User: The target is a co-chaperone DjlA N-terminal domain-containing protein from Gammaproteobacteria.

Target sequence: MFLYLLPDAEQATFLKVARLMSVSDNTLLWDGKAHDELTGDTDLSNVSLAESEHERAIFDNFARECGKVYRADGVTKDLLARLKQLPLLRQADPDERARVACDLLGTLVDDTLTESMQPSSPKVMLYELMLLALADGEVSSVEEAQLRWLADRFGVDPYTYADLLERAMSINAEASRTIAIILE

Starting minibinder: HIKTPEELLAETLVLQLSHKIKDAKKFTPEQKERLIKLLEPIKEIMEKMGDEDKVNEIEELIEKLRQ

Here is the predicted structure of the unmutated complex.
Amino acid sequence: MFLYLLPDAEQATFLKVARLMSVSDNTLLWDGKAHDELTGDTDLSNVSLAESEHERAIFDNFARECGKVYRADGVTKDLLARLKQLPLLRQADPDERARVACDLLGTLVDDTLTESMQPSSPKVMLYELMLLALADGEVSSVEEAQLRWLADRFGVDPYTYADLLERAMSINAEASRTIAIILE
Amino acid sequence: HIKTPEELLAETLVLQLSHKIKDAKKFTPEQKERLIKLLEPIKEIMEKMGDEDKVNEIEELIEKLRQ
């Protein structure tokens, strides 16, 4: 991890962006129920996101690397508030989820932050977010949309983006192969 | 200090092993021993880096495997 290269203000922004990416495509629950469990009596205004202990542990590992305890889940609340503005059938649509997540990214990564970032910081943030996405398994379409949105916002060219992703995938694959050999 | 490829791989191994060891019951006693032997040198790398949080996490993983 290269998170220690970021100044404190950039680490704080990284953690908000990382939290958004970690939950942005999670299963929606209405009144604690999945979509196929909904009835006429379900409170559709009581929306939450399903999160496993493992998904939270992955995020907490990145938060610990920054020396911070992520205590307030304001990003999740803001994501849910935006999703609630959509019709029920569109709230779980991956294209709508990606658009909502990228709109929220625009509030987390504003022009003031972008203008003040150190020259190396955009690449560091992207690389670490790629590691986060790969730790959960494959990069989802919602996660890929956010990574590409950030690359565009940071002015990271397509060759640099592909190189960072290849490096993140290579080290993740090497770790997976090592574990598979050990477990044979 | 710029992290070496070995240090980066060690960090990635801790991330993946934390997920896989959640259900330690699925491993045979031989597989558990092999995983402990993998984790010991990773713990040494984290000690040299001064990453006490990862050292503690690795010790917890080893304890789970010894159950």

Reply: All structures and binding outcomes here are computed, not measured.

User: The first design puts methionine in place of the binder's Leu13, glutamine in place of Leu15 and tyrosine in place of His19. On the target, Leu13 touches Ala175, Thr178 and Ile179, Leu15 touches Asn61, and His19 touches His54. What happens?

Reply: The trio is predicted to destabilize the complex, so the starting design remains the running best. The variant cannot be placed reliably on the target, leaving no contacts to explain why.

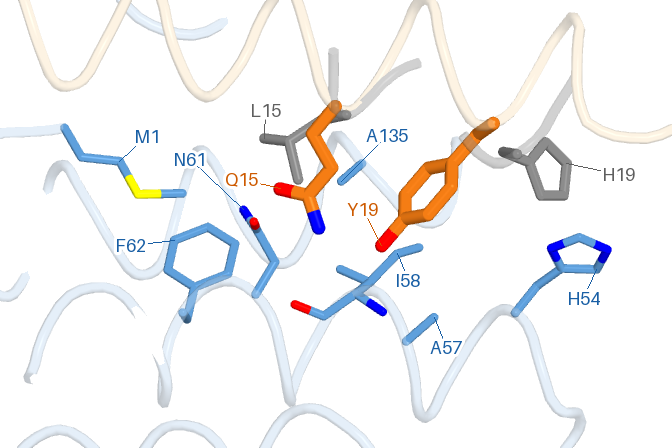
Tyr19 and Gln15 are overlaid on the starting pose near target His54, Ile58 and Asn61, with old side chains gray, new ones orange and target residues blue. Dashes in these pictures mark polar contacts in a single prediction; a bond that most other predictions lack is treated as absent in the text.

User: What about tyrosine in place of Pro5, a first-helix residue with no lasting target contact?

Reply: The predicted effect is positive, and Tyr5 joins the running best. It lies against target Ile171 and Glu174 and hydrogen-bonds to the latter. Its ring and hydroxyl probably extend the interface to a surface proline cannot reach.

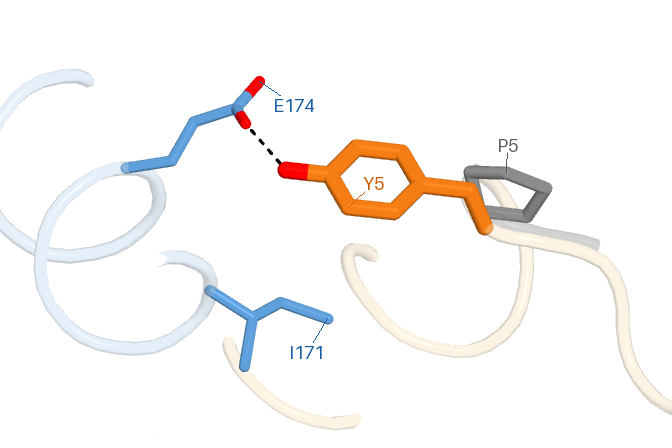
Tyrosine replaces Pro5 beside target Ile171 and Glu174.

User: And tyrosine in place of His19 alone? The histidine now rests against target His54 and Ile58.

Reply: This is computed to be neutral, so His19 stays. Tyrosine keeps Ile58 and trades His54 for target Ala135 and Asp136, while binder Glu57 loses its salt bridge to target Arg64. Gains and losses may cancel.

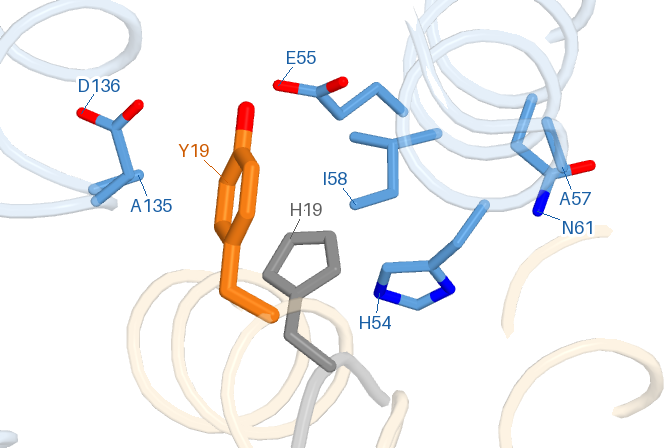
Tyrosine replaces His19 near target His54, Ile58, Ala135 and Asp136.

User: Next come arginine in place of Lys3, phenylalanine in place of Leu13 and asparagine in place of Ser18. Lys3, in the opening loop, touches target Met1 and Tyr4 and hydrogen-bonds to Met1's backbone. Leu13 covers target Ala175, Thr178 and Ile179, and Ser18 grazes target Asn61.

Reply: The combination is computed to be unfavorable and is dropped. Phe13 and Asn18 keep the same partners, while Arg3 makes a backbone hydrogen bond to Tyr4 but leaves Met1. That loss may matter, though no mutation is isolated.

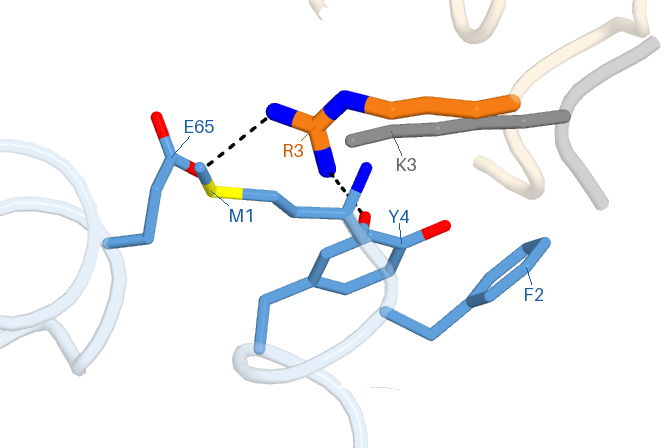
Arginine replaces Lys3 near target Met1 and Tyr4.

User: How does arginine in place of Thr12 fare? This first-helix threonine sits against target Ala175.

Reply: It is predicted to stabilize the complex and is carried forward. Arg12 keeps Ala175 and adds packing and hydrogen bonds with target Asn172 and Leu131, bonding to the latter's backbone. A long side chain tipped with donors seems to suit this site, outweighing a lost contact between binder Leu15 and target Ala135.

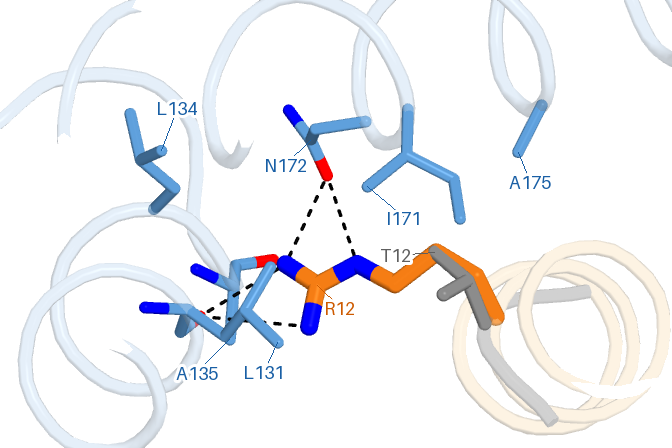
Arginine replaces Thr12 among target Leu131, Asn172 and Ala175.

User: What of glutamine in place of Leu15, in the first helix, which now only brushes target Ile58?

Reply: The predicted effect is negative, and leucine stays. Glutamine skims target Ile58, Phe62 and Ala135, and binder Lys22 loses a salt bridge to target Glu53. A polar amide is probably a poor match for those nonpolar neighbors.

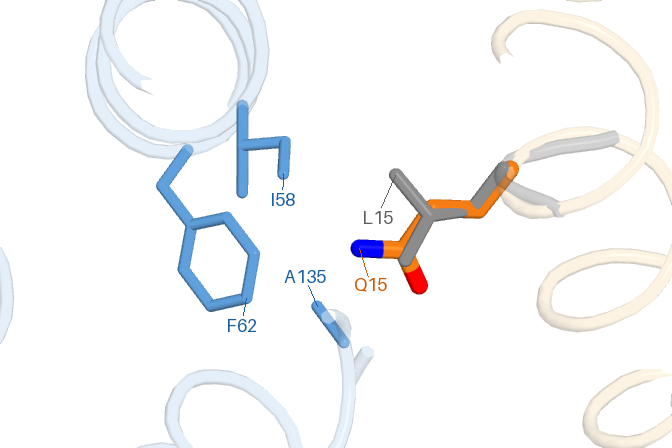
Glutamine replaces Leu15 near target Ile58, Phe62 and Ala135.

User: Consider methionine in place of Leu13, glutamate in place of Ser18 and arginine in place of Glu57. Leu13 meets target Ala175, Thr178 and Ile179, Ser18 has no consistent partner, and Glu57, in the third helix, grazes target Asn61.

Reply: Together they are computed to be favorable, and all three enter the running best. Met13 gives up Ile179, Glu18 finds no regular partner, and Arg57 hydrogen-bonds to Asn61, despite lying near the target's positive Arg64. Binder Asp53 gains a salt bridge to Arg64, while His19 loses a hydrogen bond to target His54. The third helix's new polar contacts may explain the gain, but the credit belongs to the set.

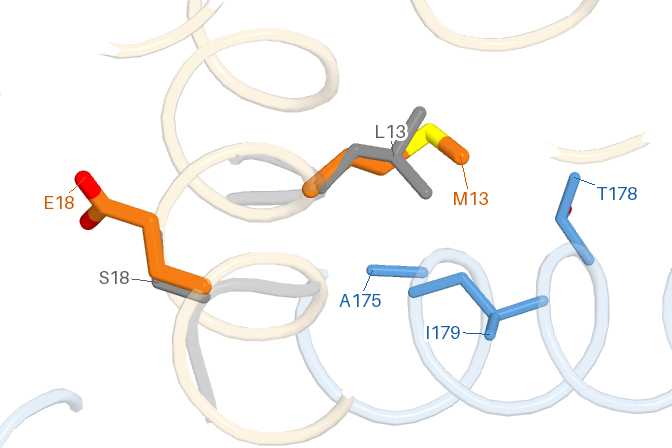
Methionine replaces Leu13 and glutamate replaces Ser18, shown with target Ala175, Thr178 and Ile179.

User: What does arginine in place of Lys22 do? The lysine forms a salt bridge from the first helix to target Glu53.

Reply: Predicted stability is essentially unchanged, so Lys22 remains. Arginine makes the same bridge, suggesting that either positive side chain serves.

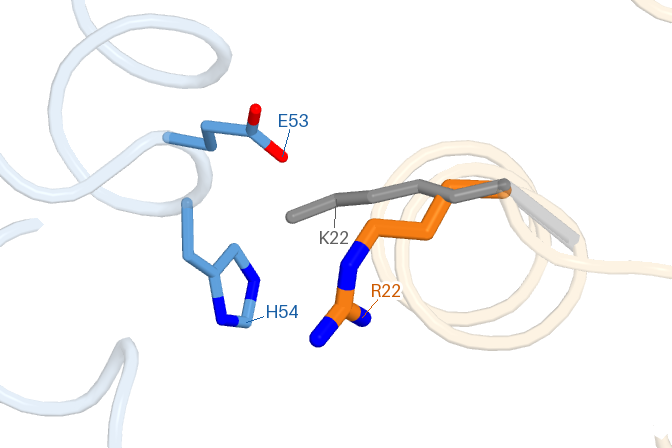
Arginine replaces Lys22 beside target Glu53 and His54.

User: And asparagine in place of Leu15, which currently leans on target Asn61?

Reply: This is predicted to destabilize the complex strongly and is discarded. Asn15 hardly reaches Asn61. Although other polar contacts form, binder Lys3 loses its backbone hydrogen bond to target Tyr4, and Lys22 its bridge to target Glu53. Leucine's nonpolar bulk may help seat the whole helix.

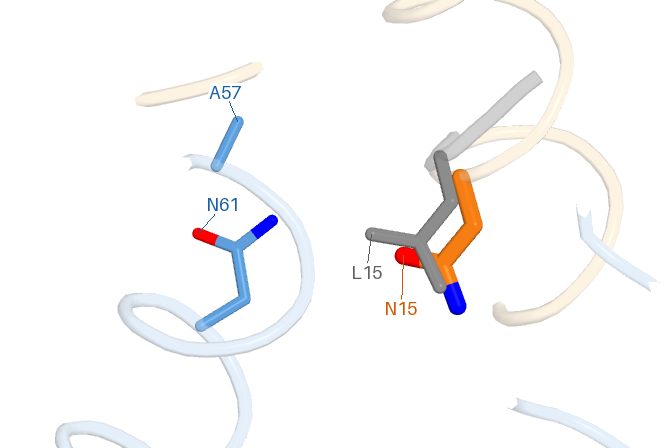
Asparagine replaces Leu15 near target Ala57 and Asn61.

User: Another design has tryptophan in place of Glu11, tyrosine in place of Leu15 and threonine in place of Gln16, all in the first helix. Glu11 hydrogen-bonds to target Met1's backbone, and Leu15 touches target Asn61. Gln16 hydrogen-bonds to target Asn172 and Ser176 and lies against Ala175.

Reply: The predicted effect is strongly negative, and none is kept. Trp11 just brushes target Glu65, Tyr15 meets target Ala135, and Thr16 meets target Ile179. The hydrogen bonds from positions 11 and 16 vanish, as do those of binder Lys3. Threonine is probably too short to replace glutamine's network, though its share of the damage is unknown.

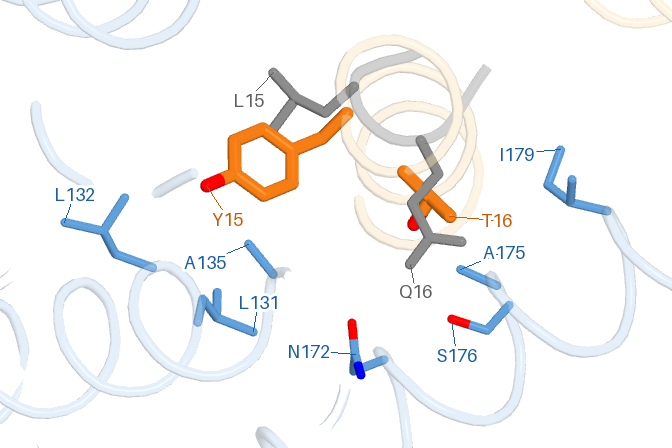
Threonine replaces Gln16 and tyrosine replaces Leu15 near target Ala135, Asn172, Ser176 and Ile179.

User: What about glutamine in place of Leu38, which contacts target Ile182 from the second helix?

Reply: The computed effect is neutral, and Leu38 is retained. Glutamine still rests on Ile182, and binder Leu35 joins it there, so this contact apparently tolerates a polar residue of similar size.

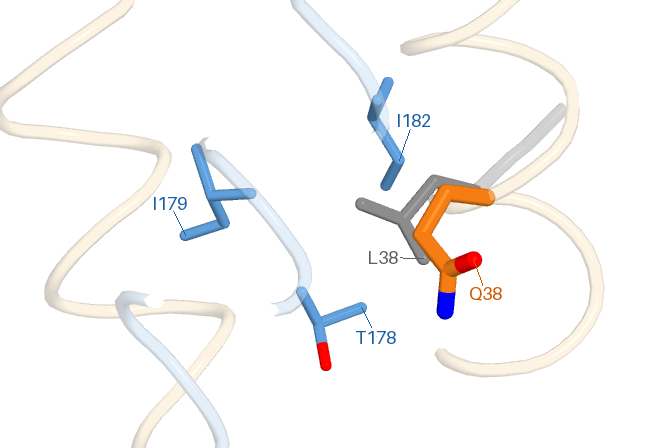
Glutamine replaces Leu38 near target Thr178, Ile179 and Ile182.

User: How about histidine in place of Glu11, the hydrogen-bond partner of target Met1's backbone?

Reply: It is computed to be highly unfavorable, so Glu11 stays. Histidine makes only glancing contact with target Met1 and Glu65, and binder Lys3 loses its hydrogen bonds to target Met1 and Tyr4. Those also disappear in the design with Trp11, suggesting that glutamate helps hold the target's N-terminus against the binder's opening loop.

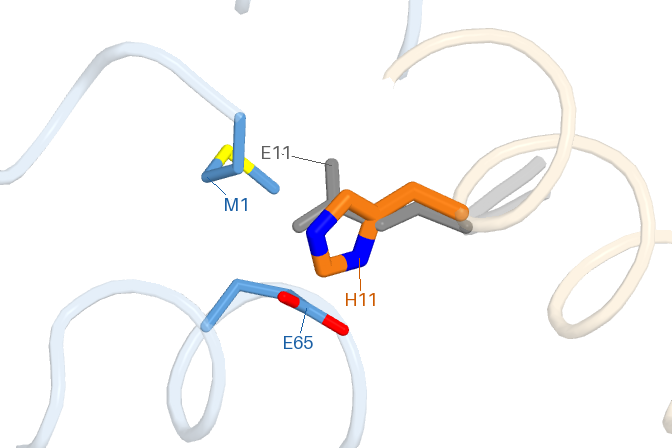
Histidine replaces Glu11 near target Met1 and Glu65.

User: Now take valine in place of Leu9, isoleucine in place of Gln31 and asparagine in place of Arg57. Leu9 touches target Ile171, Glu174 and Ala175. Gln31, in the second helix, rests on target Leu183 and hydrogen-bonds to its backbone, and Arg57 bonds to target Asn61.

Reply: This design is predicted to destabilize the complex greatly and is set aside. Val9 keeps its partners, but Ile31 and Asn57 only graze target Leu183 and Arg64, respectively. Both positions lose their hydrogen bonds, and binder Lys3, Tyr5 and Gln16 also lose bonding. These scattered losses probably add up, with no single mutation clearly responsible.

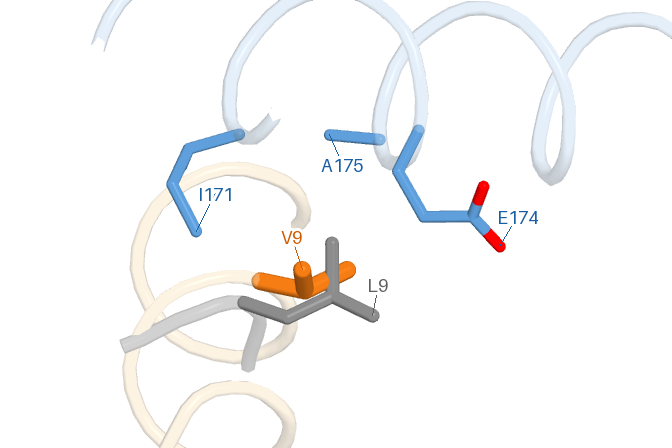
Valine replaces Leu9 beside target Ile171, Glu174 and Ala175.

User: What happens with phenylalanine in place of Arg12, which hydrogen-bonds to target Leu131 and Asn172 and touches Ala175?

Reply: The predicted effect is large and negative, so arginine remains. The ring contacts target Leu131, Ala135, Ile171 and Asn172 but cannot supply arginine's hydrogen bonds. Binder Gln16 also loses its bonds to the backbone of target Asn172 and Ser176. Bulk alone appears insufficient here.

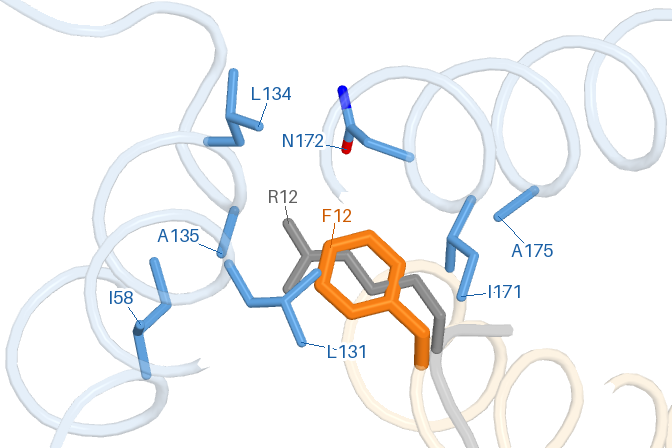
Phenylalanine replaces Arg12 among target Leu131, Ala135, Ile171 and Asn172.

User: Next are valine in place of His1, methionine in place of Leu17 and tyrosine in place of Asp53. His1's backbone bonds to target Tyr4, Leu17 touches target Ile179, and Asp53 forms a salt bridge with target Arg64.

Reply: The set is computed to be unfavorable, leaving the running best unchanged. Val1 and Met17 preserve the old contacts, while Tyr53 lies against Arg64 without pairing with its charge. The missing bridge is a plausible cause, though not an isolated one.

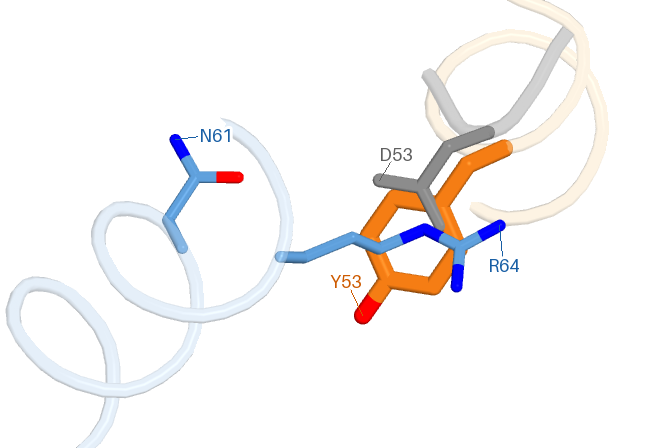
Tyrosine replaces Asp53 near target Asn61 and Arg64.

User: And leucine in place of Arg12, threonine in place of Leu15 and methionine in place of Gln31? Arg12 hydrogen-bonds to target Leu131 and Asn172, Leu15 meets target Asn61, and Gln31 bonds to target Leu183's backbone.

Reply: They are predicted to destabilize the complex severely and are not adopted. Leu12 touches target Ile171, Asn172 and Ala175 without hydrogen bonds, while Thr15 and Met31 scarcely reach their old partners. Lost bonds and looser packing probably both contribute.

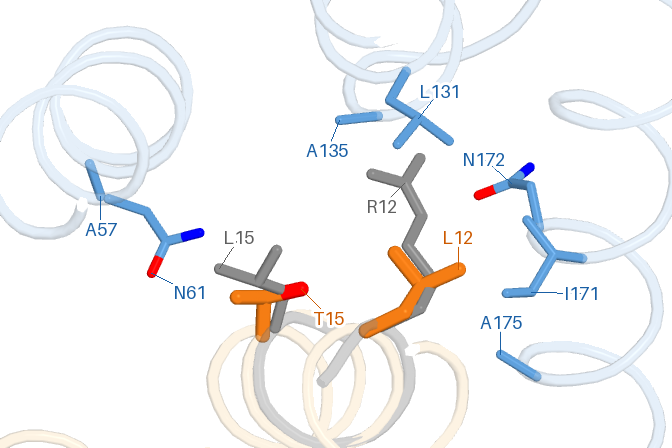
Leucine replaces Arg12 and threonine replaces Leu15 near target Asn61, Leu131 and Asn172.

User: What about leucine in place of Arg34? This second-helix arginine lies on target Ile182 and hydrogen-bonds to the backbone of Ile182 and Glu184.

Reply: The mutation is computed to be very unfavorable, and Arg34 stays. Leucine keeps the Ile182 contact but loses the hydrogen bonds. With no other contacts changing, arginine's polar hold on the target's C-terminal end is probably what matters.

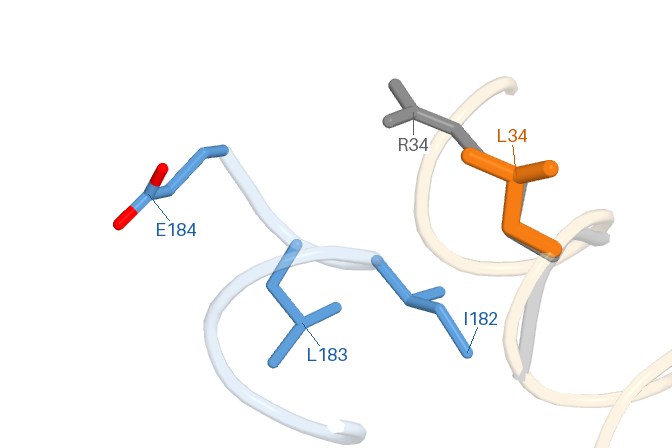
Leucine replaces Arg34 beside target Ile182, Leu183 and Glu184.

User: Which design comes out best overall?

Reply: The one carrying Tyr5, Arg12, Met13, Glu18 and Arg57, which is predicted to form a far more stable complex than the starting design.

Its sequence: HIKTYEELLAERMVLQLEHKIKDAKKFTPEQKERLIKLLEPIKEIMEKMGDEDKVNRIEELIEKLRQ

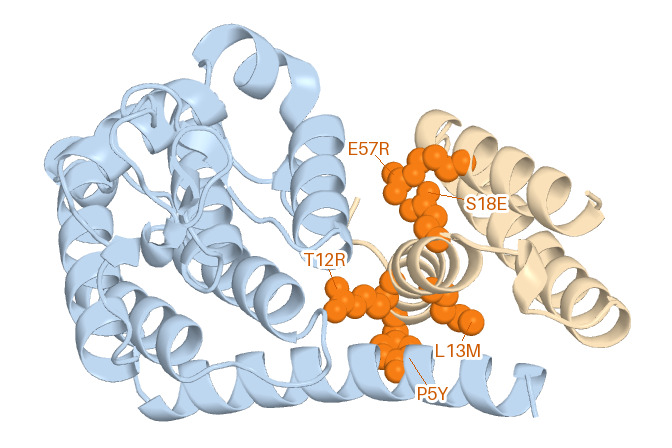
The final complex shows the target in pale blue and the binder in pale orange, with mutated side chains as orange spheres.

User: What does this target want from a binder?

Reply: The predictions favor hydrogen bonds, many to the target's backbone, supported by packing. In the binder's first helix, that means long polar side chains: Arg12 for target Leu131 and Asn172, and Gln16 for target Asn172 and Ser176. Around them, the predictions favor tyrosine at position 5 against target Ile171 and Glu174, and nonpolar leucine at 15.

They also favor holding both ends of the target chain, with binder Glu11 and Lys3 at the N-terminus and Arg34 and Gln31 at the C-terminus. From the third helix, Asp53 pairs with target Arg64 and Arg57 bonds to target Asn61. Support for positions 3, 16, 31, 53 and 57 is less direct, since they change only alongside other mutations.

Binder positions 19, 22 and 38 each tolerate the one substitute tried. The predictions argue against polar amides at 15, histidine or probably other rings at 11, and hydrophobic replacements for Arg12 or Arg34, even when those still fit against the target.